Designing a minibinder against an endodeoxyribonuclease

A protein surface that mixes oily and charged side chains poses a double problem: covering the oily groups is favorable, but taking water away from a charge is costly unless a partner replaces it. The target here, an endodeoxyribonuclease, offers such a site, a mostly helical patch where tryptophan, methionine and isoleucine lie among acidic and basic residues.

Target sequence: MSGLTIDMPLPPSVNNLFTNLKGGGRAKSAVYKAWIEEARWHVMIAWRNAGKPEWPAETPMRLDMRLGIEGRRRDCSNCVKAIEDLLVKNLPVPDDCWNDAGSWQRDETIPGLARVTIAALEQGGSG

Starting binder, 65 residues: SLVELYQRFSWNEEGLKEVEKALEKEIAKRGNKKAASYYEKGKKSDLDAKRSFFKEALMILILDE

Here is the predicted structure of the unmutated complex.
């Protein structure tokens, strides 16, 4: 995979991802479930439009994120895990322990959106 | 198209009737077992669960194209 770029809505704040269950434990909140459903659409359509690229076996991944968080309302890092989990659950990529590289940065030019690029890491620098 | 239906459609009760018709038609035409399973679950579900099952069935058909 030479790189797949996906625009999706920003996830909810980390404080709003889960709700406490009456008997103990936690469940995904309604707002988190709604975000997963909408964001998954964006992920799957971008993947389909790219030709449904396959992932090379046992190959680490890199995630680069531009996060449209306006002002100083939220920490950028609070978005990363929800986006990573979404990608790993929905694309033919390895699970989280293969995410060996990445970046994230605030980008106020895309308010309310996350622009995410997922790509295979080069495994030896061959060109 | 199914992509337009997924993107533009109101997921209220009236819109779900149109989605149901489209799913029935496409599943009968193509024979996709996985989409059919979600479609059958959605048919017997209340509004919120029906919306989720029908969205899943649509996604499966769209990705199968």
């Amino acid at each position: 995979m030479s790189g797949l770029t996906i625009d999706m809505p920003l996830p909810p704040s980390v404080n709003n991802l889960f709700t406490n269950l009456k008997g103990g434990g936690r469940a995904k909140s309604a707002v988190y479930k709604a975000w997963i459903e909408e964001a998954r659409w964006h992920v799957m359509i971008a993947w389909r439009n790219a030709g449904k690229p396959e992932w090379p076996a046992e190959t680490p991944m890199r995630l680069d994120m531009r996060l449209g968080i306006e002002g100083r309302r939220r920490d950028c890092s609070n978005c990363v895990k929800a986006i990573e989990d979404l990608l790993v659950k929905n694309l033919p990529v390895p699970d989280d322990c293969w995410n060996d590289a990445g970046s994230w940065q605030r980008d106020e030019t895309i308010p309310g959106l996350a622009r995410v690029t997922i790509a295979a890491l080069e495994q030896g620098g061959s060109g | 198209s199914l992509v337009e239906l997924y993107q533009r459609f109101s997921w209220n009760e009236e819109g779900l009737k149109e989605v149901e018709k489209a799913l029935e038609k496409e599943i009968a035409k193509r024979g996709n077992k996985k989409a059919a399973s979600y479609y059958e679950k959605g048919k017997k579900s209340d509004l919120d669960a029906k919306r989720s099952f029908f969205k899943e069935a649509l996604m499966i058909l769209i990705l199968d194209e």

All structures and outcomes here are computed predictions, not experimental measurements. Each variant is made from, and compared with, the best design so far, called the reference. Mutations are always in the binder. The first reference is the starting design, which the model cannot place reliably on the target, so its residues have no assigned contacts.

1. Y6W enlarges an aromatic side chain in helix 1, and E56D shortens an acidic one in helix 4. How does the pair fare? Result: The variant ranks lower. Its position on the target remains uncertain, so contacts offer no explanation.

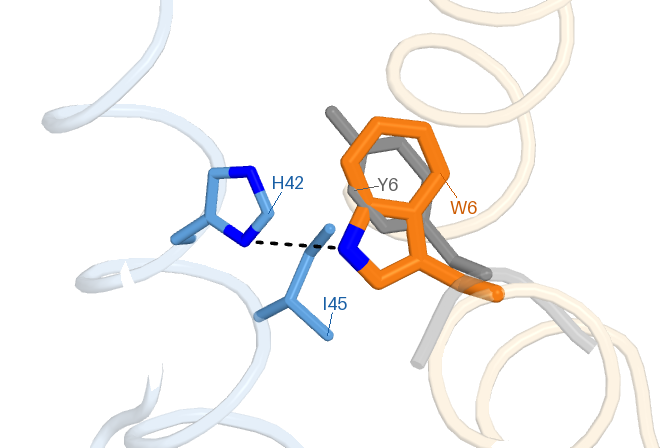
Y6W near target His42 and Ile45, with the old binder laid onto the new pose, the old side chain gray, the new one orange and target residues blue. Dashes in these pictures mark polar contacts in a single prediction; the text goes by what most predictions agree on, which may be fewer bonds.

2. What does E56D do alone, keeping the negative charge in helix 4 but holding it one carbon closer to the backbone? Result: By the model, binding is less likely, and no reliable pose emerges. Aspartate's shorter reach or its weaker preference for helices may be responsible.

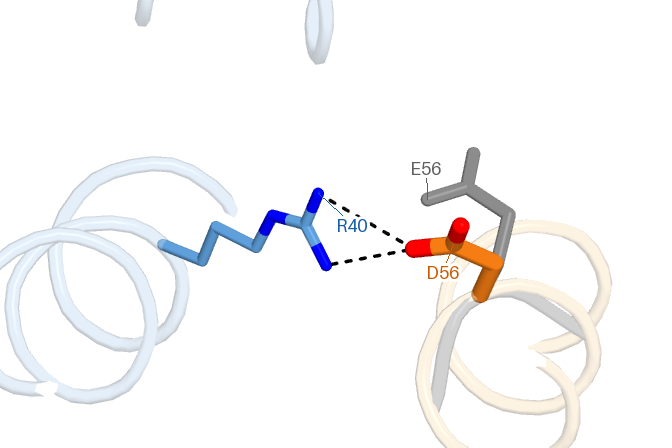
E56D beside target Arg40.

3. In helix 1, Y6A removes a ring and Q7R adds a positive charge. In helix 4, R51Q removes a charge and I62T introduces a hydroxyl. Where does this combination rank? Result: It ranks below the reference. The binder still has no settled placement, and the four effects cannot be separated.

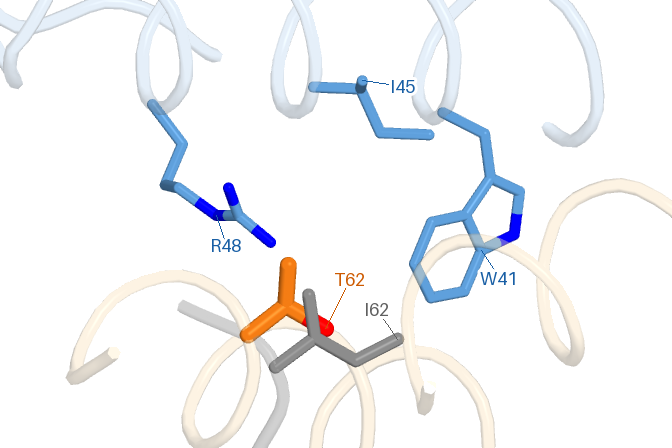
I62T with target Trp41, Ile45 and Arg48.

4. M59R puts a charge in place of a nonpolar side chain in helix 4, alongside the milder I62V, L63M and D64E. Is binding more or less likely? Result: It is less likely, by the model. Arginine may be a poor substitute for methionine here, but with several mutations and no dependable pose, the cause stays open.

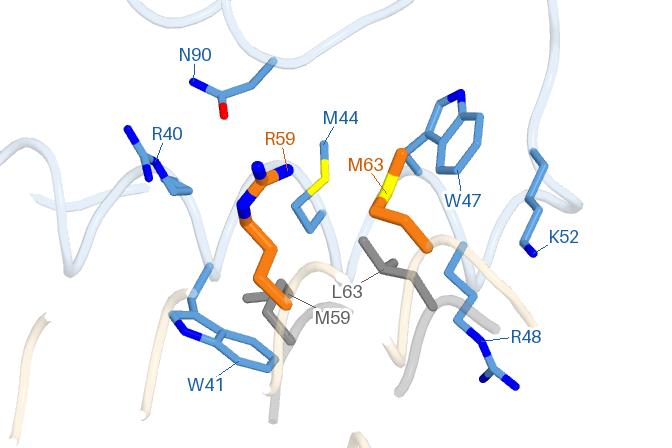
L63M and M59R among target Arg40, Trp41, Met44, Trp47, Arg48 and Lys52.

5. What happens when M59W replaces the flexible methionine of helix 4 with a broad, rigid ring system? Result: This variant ranks lower, and its docking is unresolved. Extra hydrophobic surface at this position is apparently not sufficient.

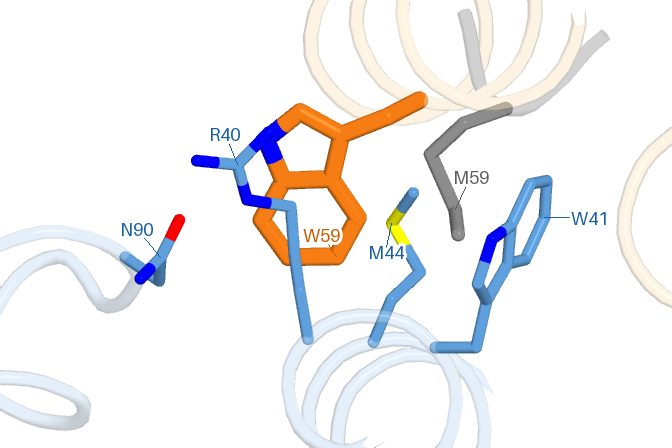
M59W near target Arg40, Trp41, Met44 and Asn90.

6. M59L exchanges the same methionine for a branched side chain of similar size. How does it compare? Result: The variant ranks higher and becomes the reference. The binder now takes a well-defined pose, with Leu59 nestled against target Arg40, Trp41 and Met44. Leucine favors helices and has less flexibility to lose than methionine, so it plausibly fits this patch without the bulk of tryptophan.

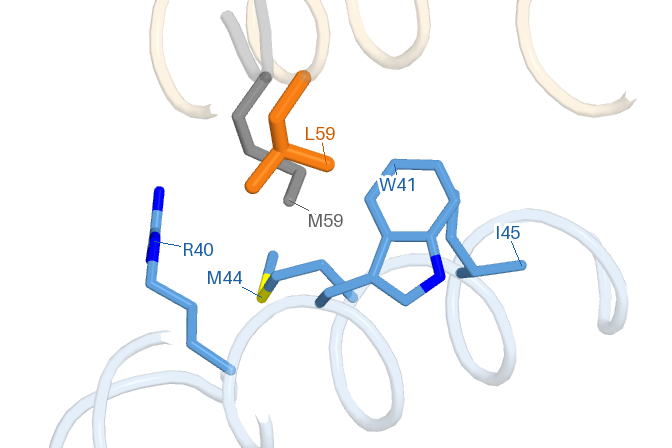
M59L with target Arg40, Trp41, Met44 and Ile45.

7. Binder Lys55, in helix 4, lies against target Glu37 and forms salt bridges with both Glu37 and Glu38. What follows when K55I makes it nonpolar? Result: The model finds binding far less likely and can no longer place the binder reliably. Isoleucine cannot pair with the glutamates, which suggests that those charge interactions help hold the helix in register.

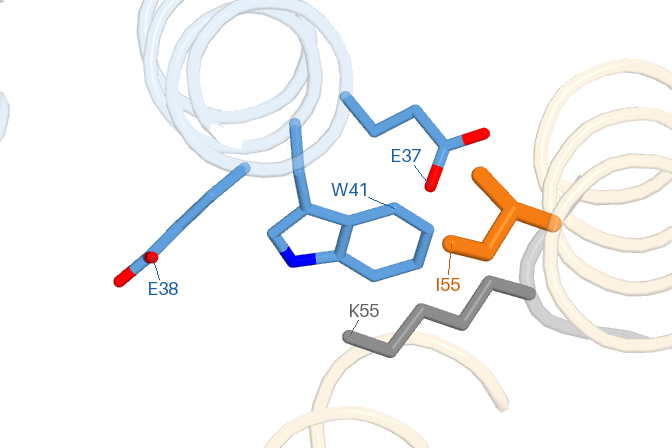
K55I beside target Glu37, Glu38 and Trp41.

8. K55H, E56Q, L59F and L63M all alter helix 4. In the reference, Lys55 pairs with target Glu37 and Glu38, Glu56 pairs with target Arg40, and Leu59 covers the patch around target Trp41. Binder Leu63 rests on target Met44 and Arg48, with a backbone hydrogen bond to target Lys52. How does the variant rank? Result: It ranks far lower, and the defined pose is lost. Weaker charge pairing and a bulky ring at position 59 are both plausible causes, though neither is isolated.

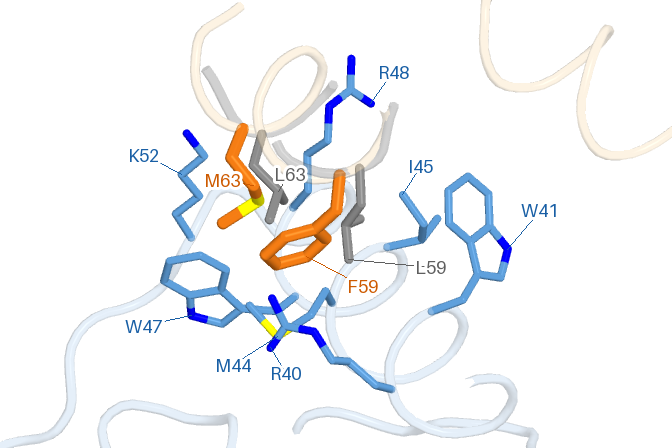
L59F and L63M, laid onto the earlier design's pose, near target Arg40, Trp41, Met44, Arg48 and Lys52.

9. L59Q puts an amide where leucine meets target Arg40, Trp41 and Met44, while E65D shortens the binder's last residue, which only grazes target Lys52. What is the effect? Result: Binding becomes far less likely, by the model, with no trustworthy placement. Burying a polar group in that patch could be costly, although E65D may share the blame.

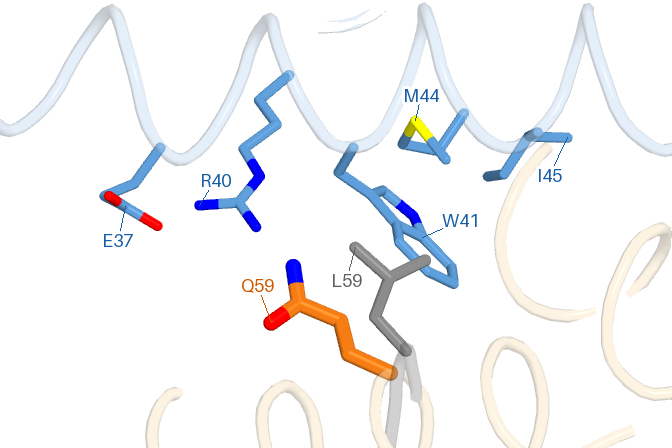
L59Q with target Glu37, Arg40, Trp41, Met44 and Ile45.

10. Binder Ile62, in helix 4, contacts target Trp41 and Arg48 and makes a backbone hydrogen bond to the latter. Does removing one carbon with I62V matter? Result: The rank is about the same, and the reference stays. Val62 keeps both interactions with Arg48 but leaves Trp41, which binder Leu58 now touches. That exchange may offset the loss.

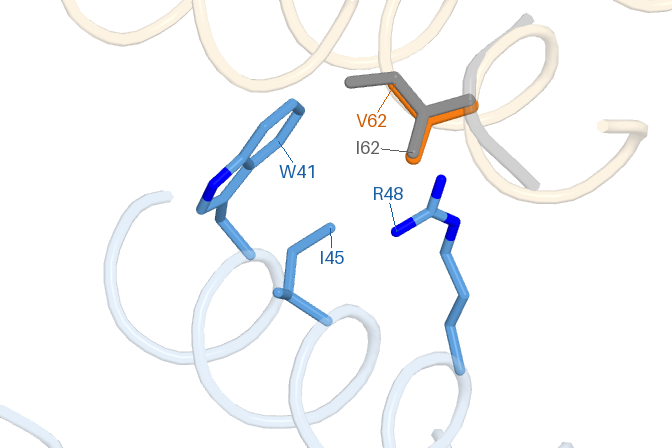
I62V beside target Trp41, Ile45 and Arg48.

11. What if I62W instead enlarges this side chain, where it meets target Trp41 and Arg48? Result: The variant ranks far below the reference and has no clear binding pose. A space that accepts isoleucine or valine is probably too tight for tryptophan.

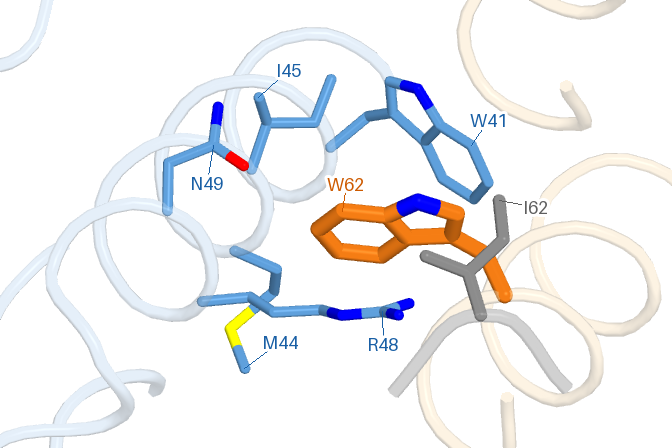
I62W among target Trp41, Met44, Ile45, Arg48 and Asn49.

12. V3I, Y6R and Q7E change helix 1, and S37E changes helix 3. Binder Val3 brushes target Trp41, Ile45 and Arg48, and binder Tyr6 leans on Trp41. The binder's Gln7 and Ser37 make no lasting contact. How does this set fare? Result: It is more likely to bind, by the model, and all four mutations carry forward. Ile3 settles against target Ile45, while Arg6 keeps the Trp41 contact and adds a salt bridge to target Glu38. Glu7 just reaches Trp41, and the binder's Glu37 has no steady partner on the target. Arginine seems suited to a spot between a ring and an acid, but the credit belongs to the set.

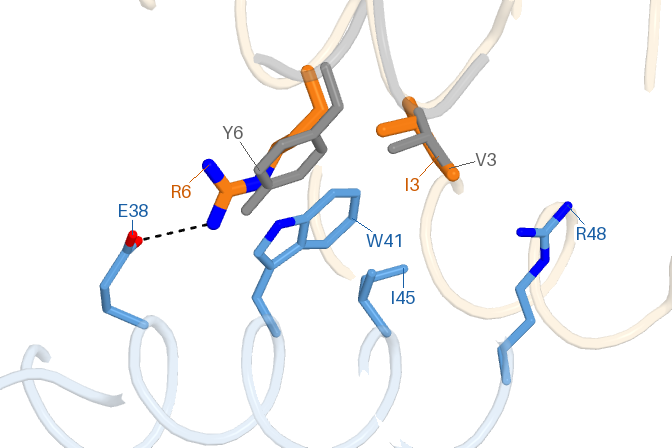
V3I and Y6R with target Glu38, Trp41, Ile45 and Arg48.

13. R6Q neutralizes the residue that spans target Glu38 and Trp41, and L63M replaces the leucine that meets target Met44, Arg48 and Lys52. Which way does the rank move? Result: The variant ranks lower. Gln6 still touches Trp41 but loses the salt bridge. Met63 keeps leucine's contacts and adds target Trp47, and binder Leu58 reaches Trp41. The lost charge pair may outweigh the extra packing, though neither mutation is tested alone.

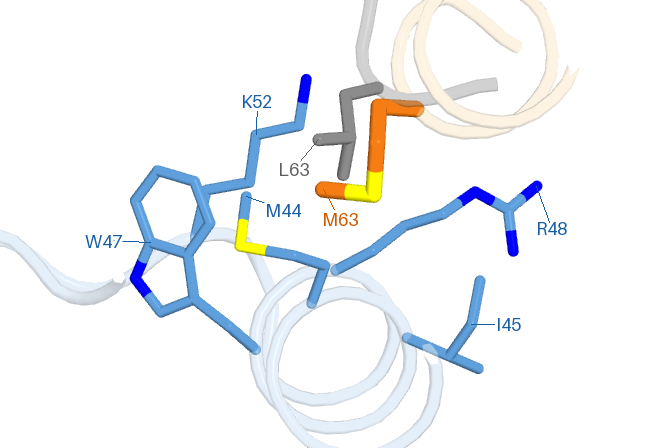
L63M near target Met44, Ile45, Trp47, Arg48 and Lys52.

14. F54W enlarges a helix 4 residue with no regular target contact, and I62V trims the isoleucine lying against target Trp41 and Arg48. What do they do together? Result: The pair ranks higher and gives the new reference. Trp54 does not engage the target either, Val62 retains only the Arg48 interactions, and binder Ile3 gains contact with Trp41. Since I62V is neutral in an earlier reference, Trp54 may help through the binder's internal packing, but that inference is indirect.

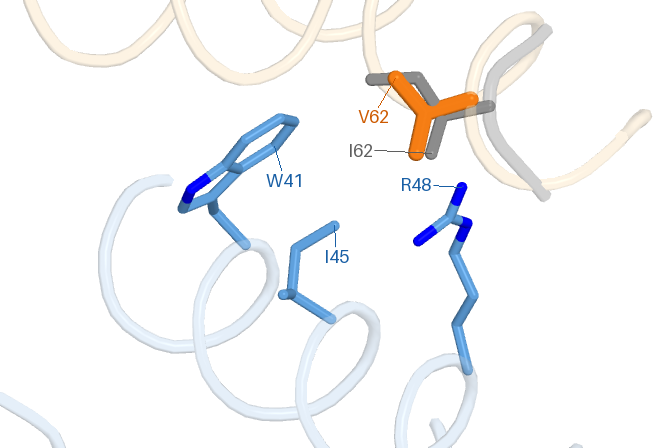
I62V with target Trp41, Ile45 and Arg48.

15. Binder Glu56 forms a salt bridge from helix 4 to target Arg40. How does E56Q, similar in shape but uncharged, compare? Result: The model rates it less likely to bind. Gln56 still hydrogen-bonds to Arg40, so the charge itself appears to matter. The earlier result with aspartate suggests that length or helix preference counts too.

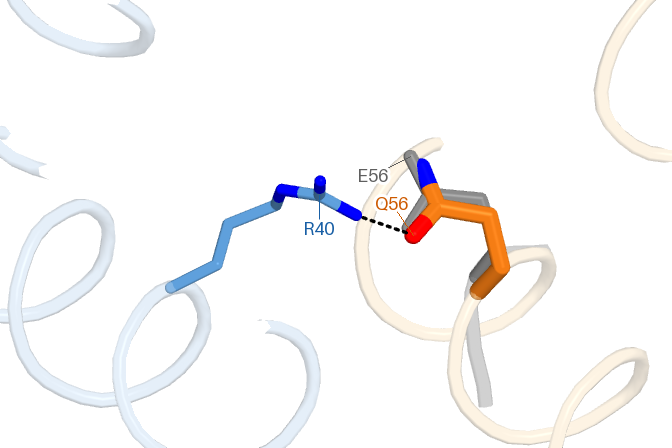
E56Q beside target Arg40.

16. Binder Leu63, near the end of helix 4, sits against target Met44 and Arg48 and has a backbone hydrogen bond to target Lys52. What does L63E do among these neighbors? Result: The variant ranks far lower, and its placement becomes uncertain. Despite the nearby positive charges, this position probably needs a nonpolar side chain to cover Met44 and the carbon chain of Arg48.

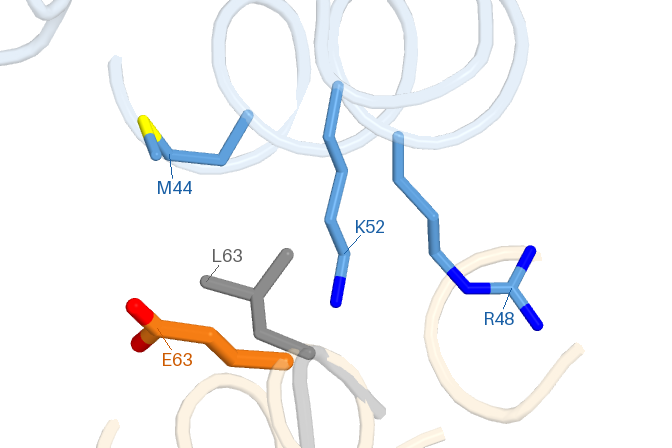
L63E, laid onto the earlier design's pose, with target Met44, Arg48 and Lys52.

17. In the current reference, Glu7 of helix 1 both touches target Trp41 and hydrogen-bonds to it. What comes of the hydrophobic mutation E7V? Result: Binding is far less likely, by the model. Val7 has no persistent target contact, and binder Ile3 also loses Trp41. Because an earlier reference docks without help from Gln7, the missing hydrogen bond may be only part of the cause. Valine's poor fit to helices could also unsettle helix 1.

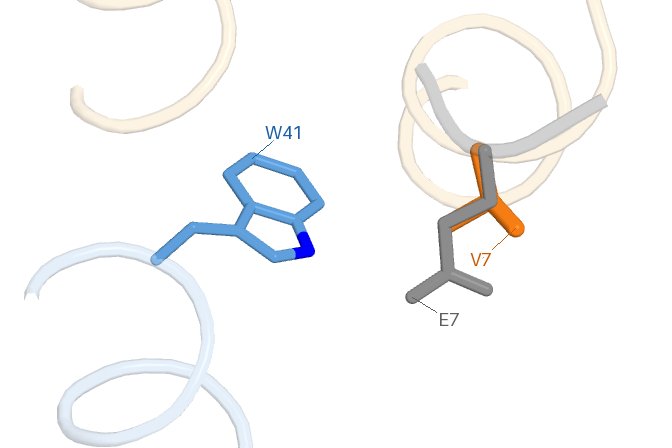
E7V beside target Trp41.

18. E7A removes the side chain bonded to target Trp41. K55R, E56R and E65D alter residues that now form salt bridges with target Glu37, Arg40 and Arg48, respectively. Where does this variant land? Result: It ranks far lower, with no reliable pose. E56R would set a positive charge against Arg40, making repulsion a likely contributor, but any of the four mutations could matter.

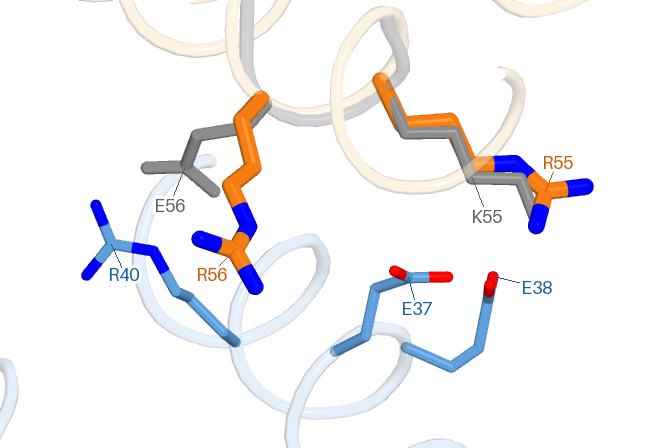
K55R and E56R, laid onto the earlier design's pose, near target Glu37, Glu38 and Arg40.

19. Binder Phe9 lies in the loop after helix 1 and has no consistent contact with the target. What happens when F9A removes its ring? Result: The variant ranks higher and becomes the reference. Ala9 makes no steady contact either, so the interface does not explain the gain. A change in how the loop positions helix 1 is one possibility.

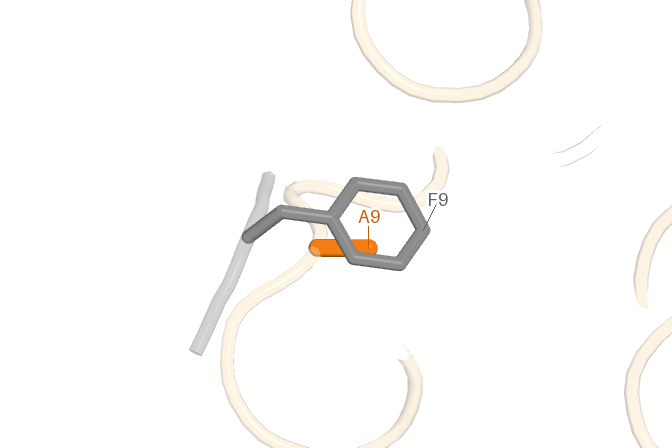
F9A, with no target residue close enough to be drawn.

The best design overall carries V3I, Y6R, Q7E, F9A, S37E, F54W, M59L and I62V. It ranks far higher than the start, and its interface is predicted with confidence.

Final sequence: SLIELRERASWNEEGLKEVEKALEKEIAKRGNKKAAEYYEKGKKSDLDAKRSFWKEALLILVLDE

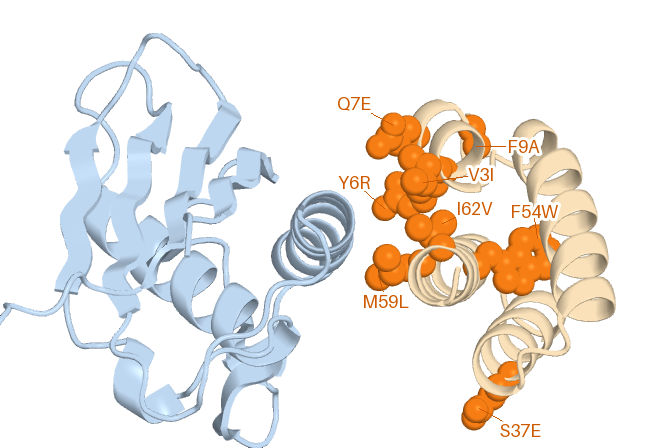
The final complex, with the target pale blue, the binder pale orange and side chains that differ from the start as orange spheres.

The predictions favor a nonpolar center of moderately sized side chains on binder helix 4. Leucine at 59 covers target Arg40, Trp41 and Met44, leucine at 63 covers target Met44 and Arg48, and valine or isoleucine at 62 meets Arg48. Backbone hydrogen bonds link positions 62 and 63 to target Arg48 and Lys52.

Around that center, they favor long side chains that complement the target's charges: lysine at 55 for Glu37 and Glu38, and glutamate at 56 for Arg40, each supported by a single mutation. Helix 1 closes around target Trp41, with glutamate at 7 providing a hydrogen bond. Binder Ile3 also reaches target Ile45, and binder Arg6 pairs with target Glu38, though these two are tested only in combinations. Binder Ser52 hydrogen-bonds to target Glu37 and binder Glu65 pairs with target Arg48, but their separate value is unknown.

The predictions disfavor tryptophan at 59 or 62, an acid at 63, isoleucine at 55, valine at 7, and shortening or neutralizing the glutamate at 56. Polar side chains at 59 and a positive charge at 56 also look unfavorable, on the weaker evidence of combined mutations.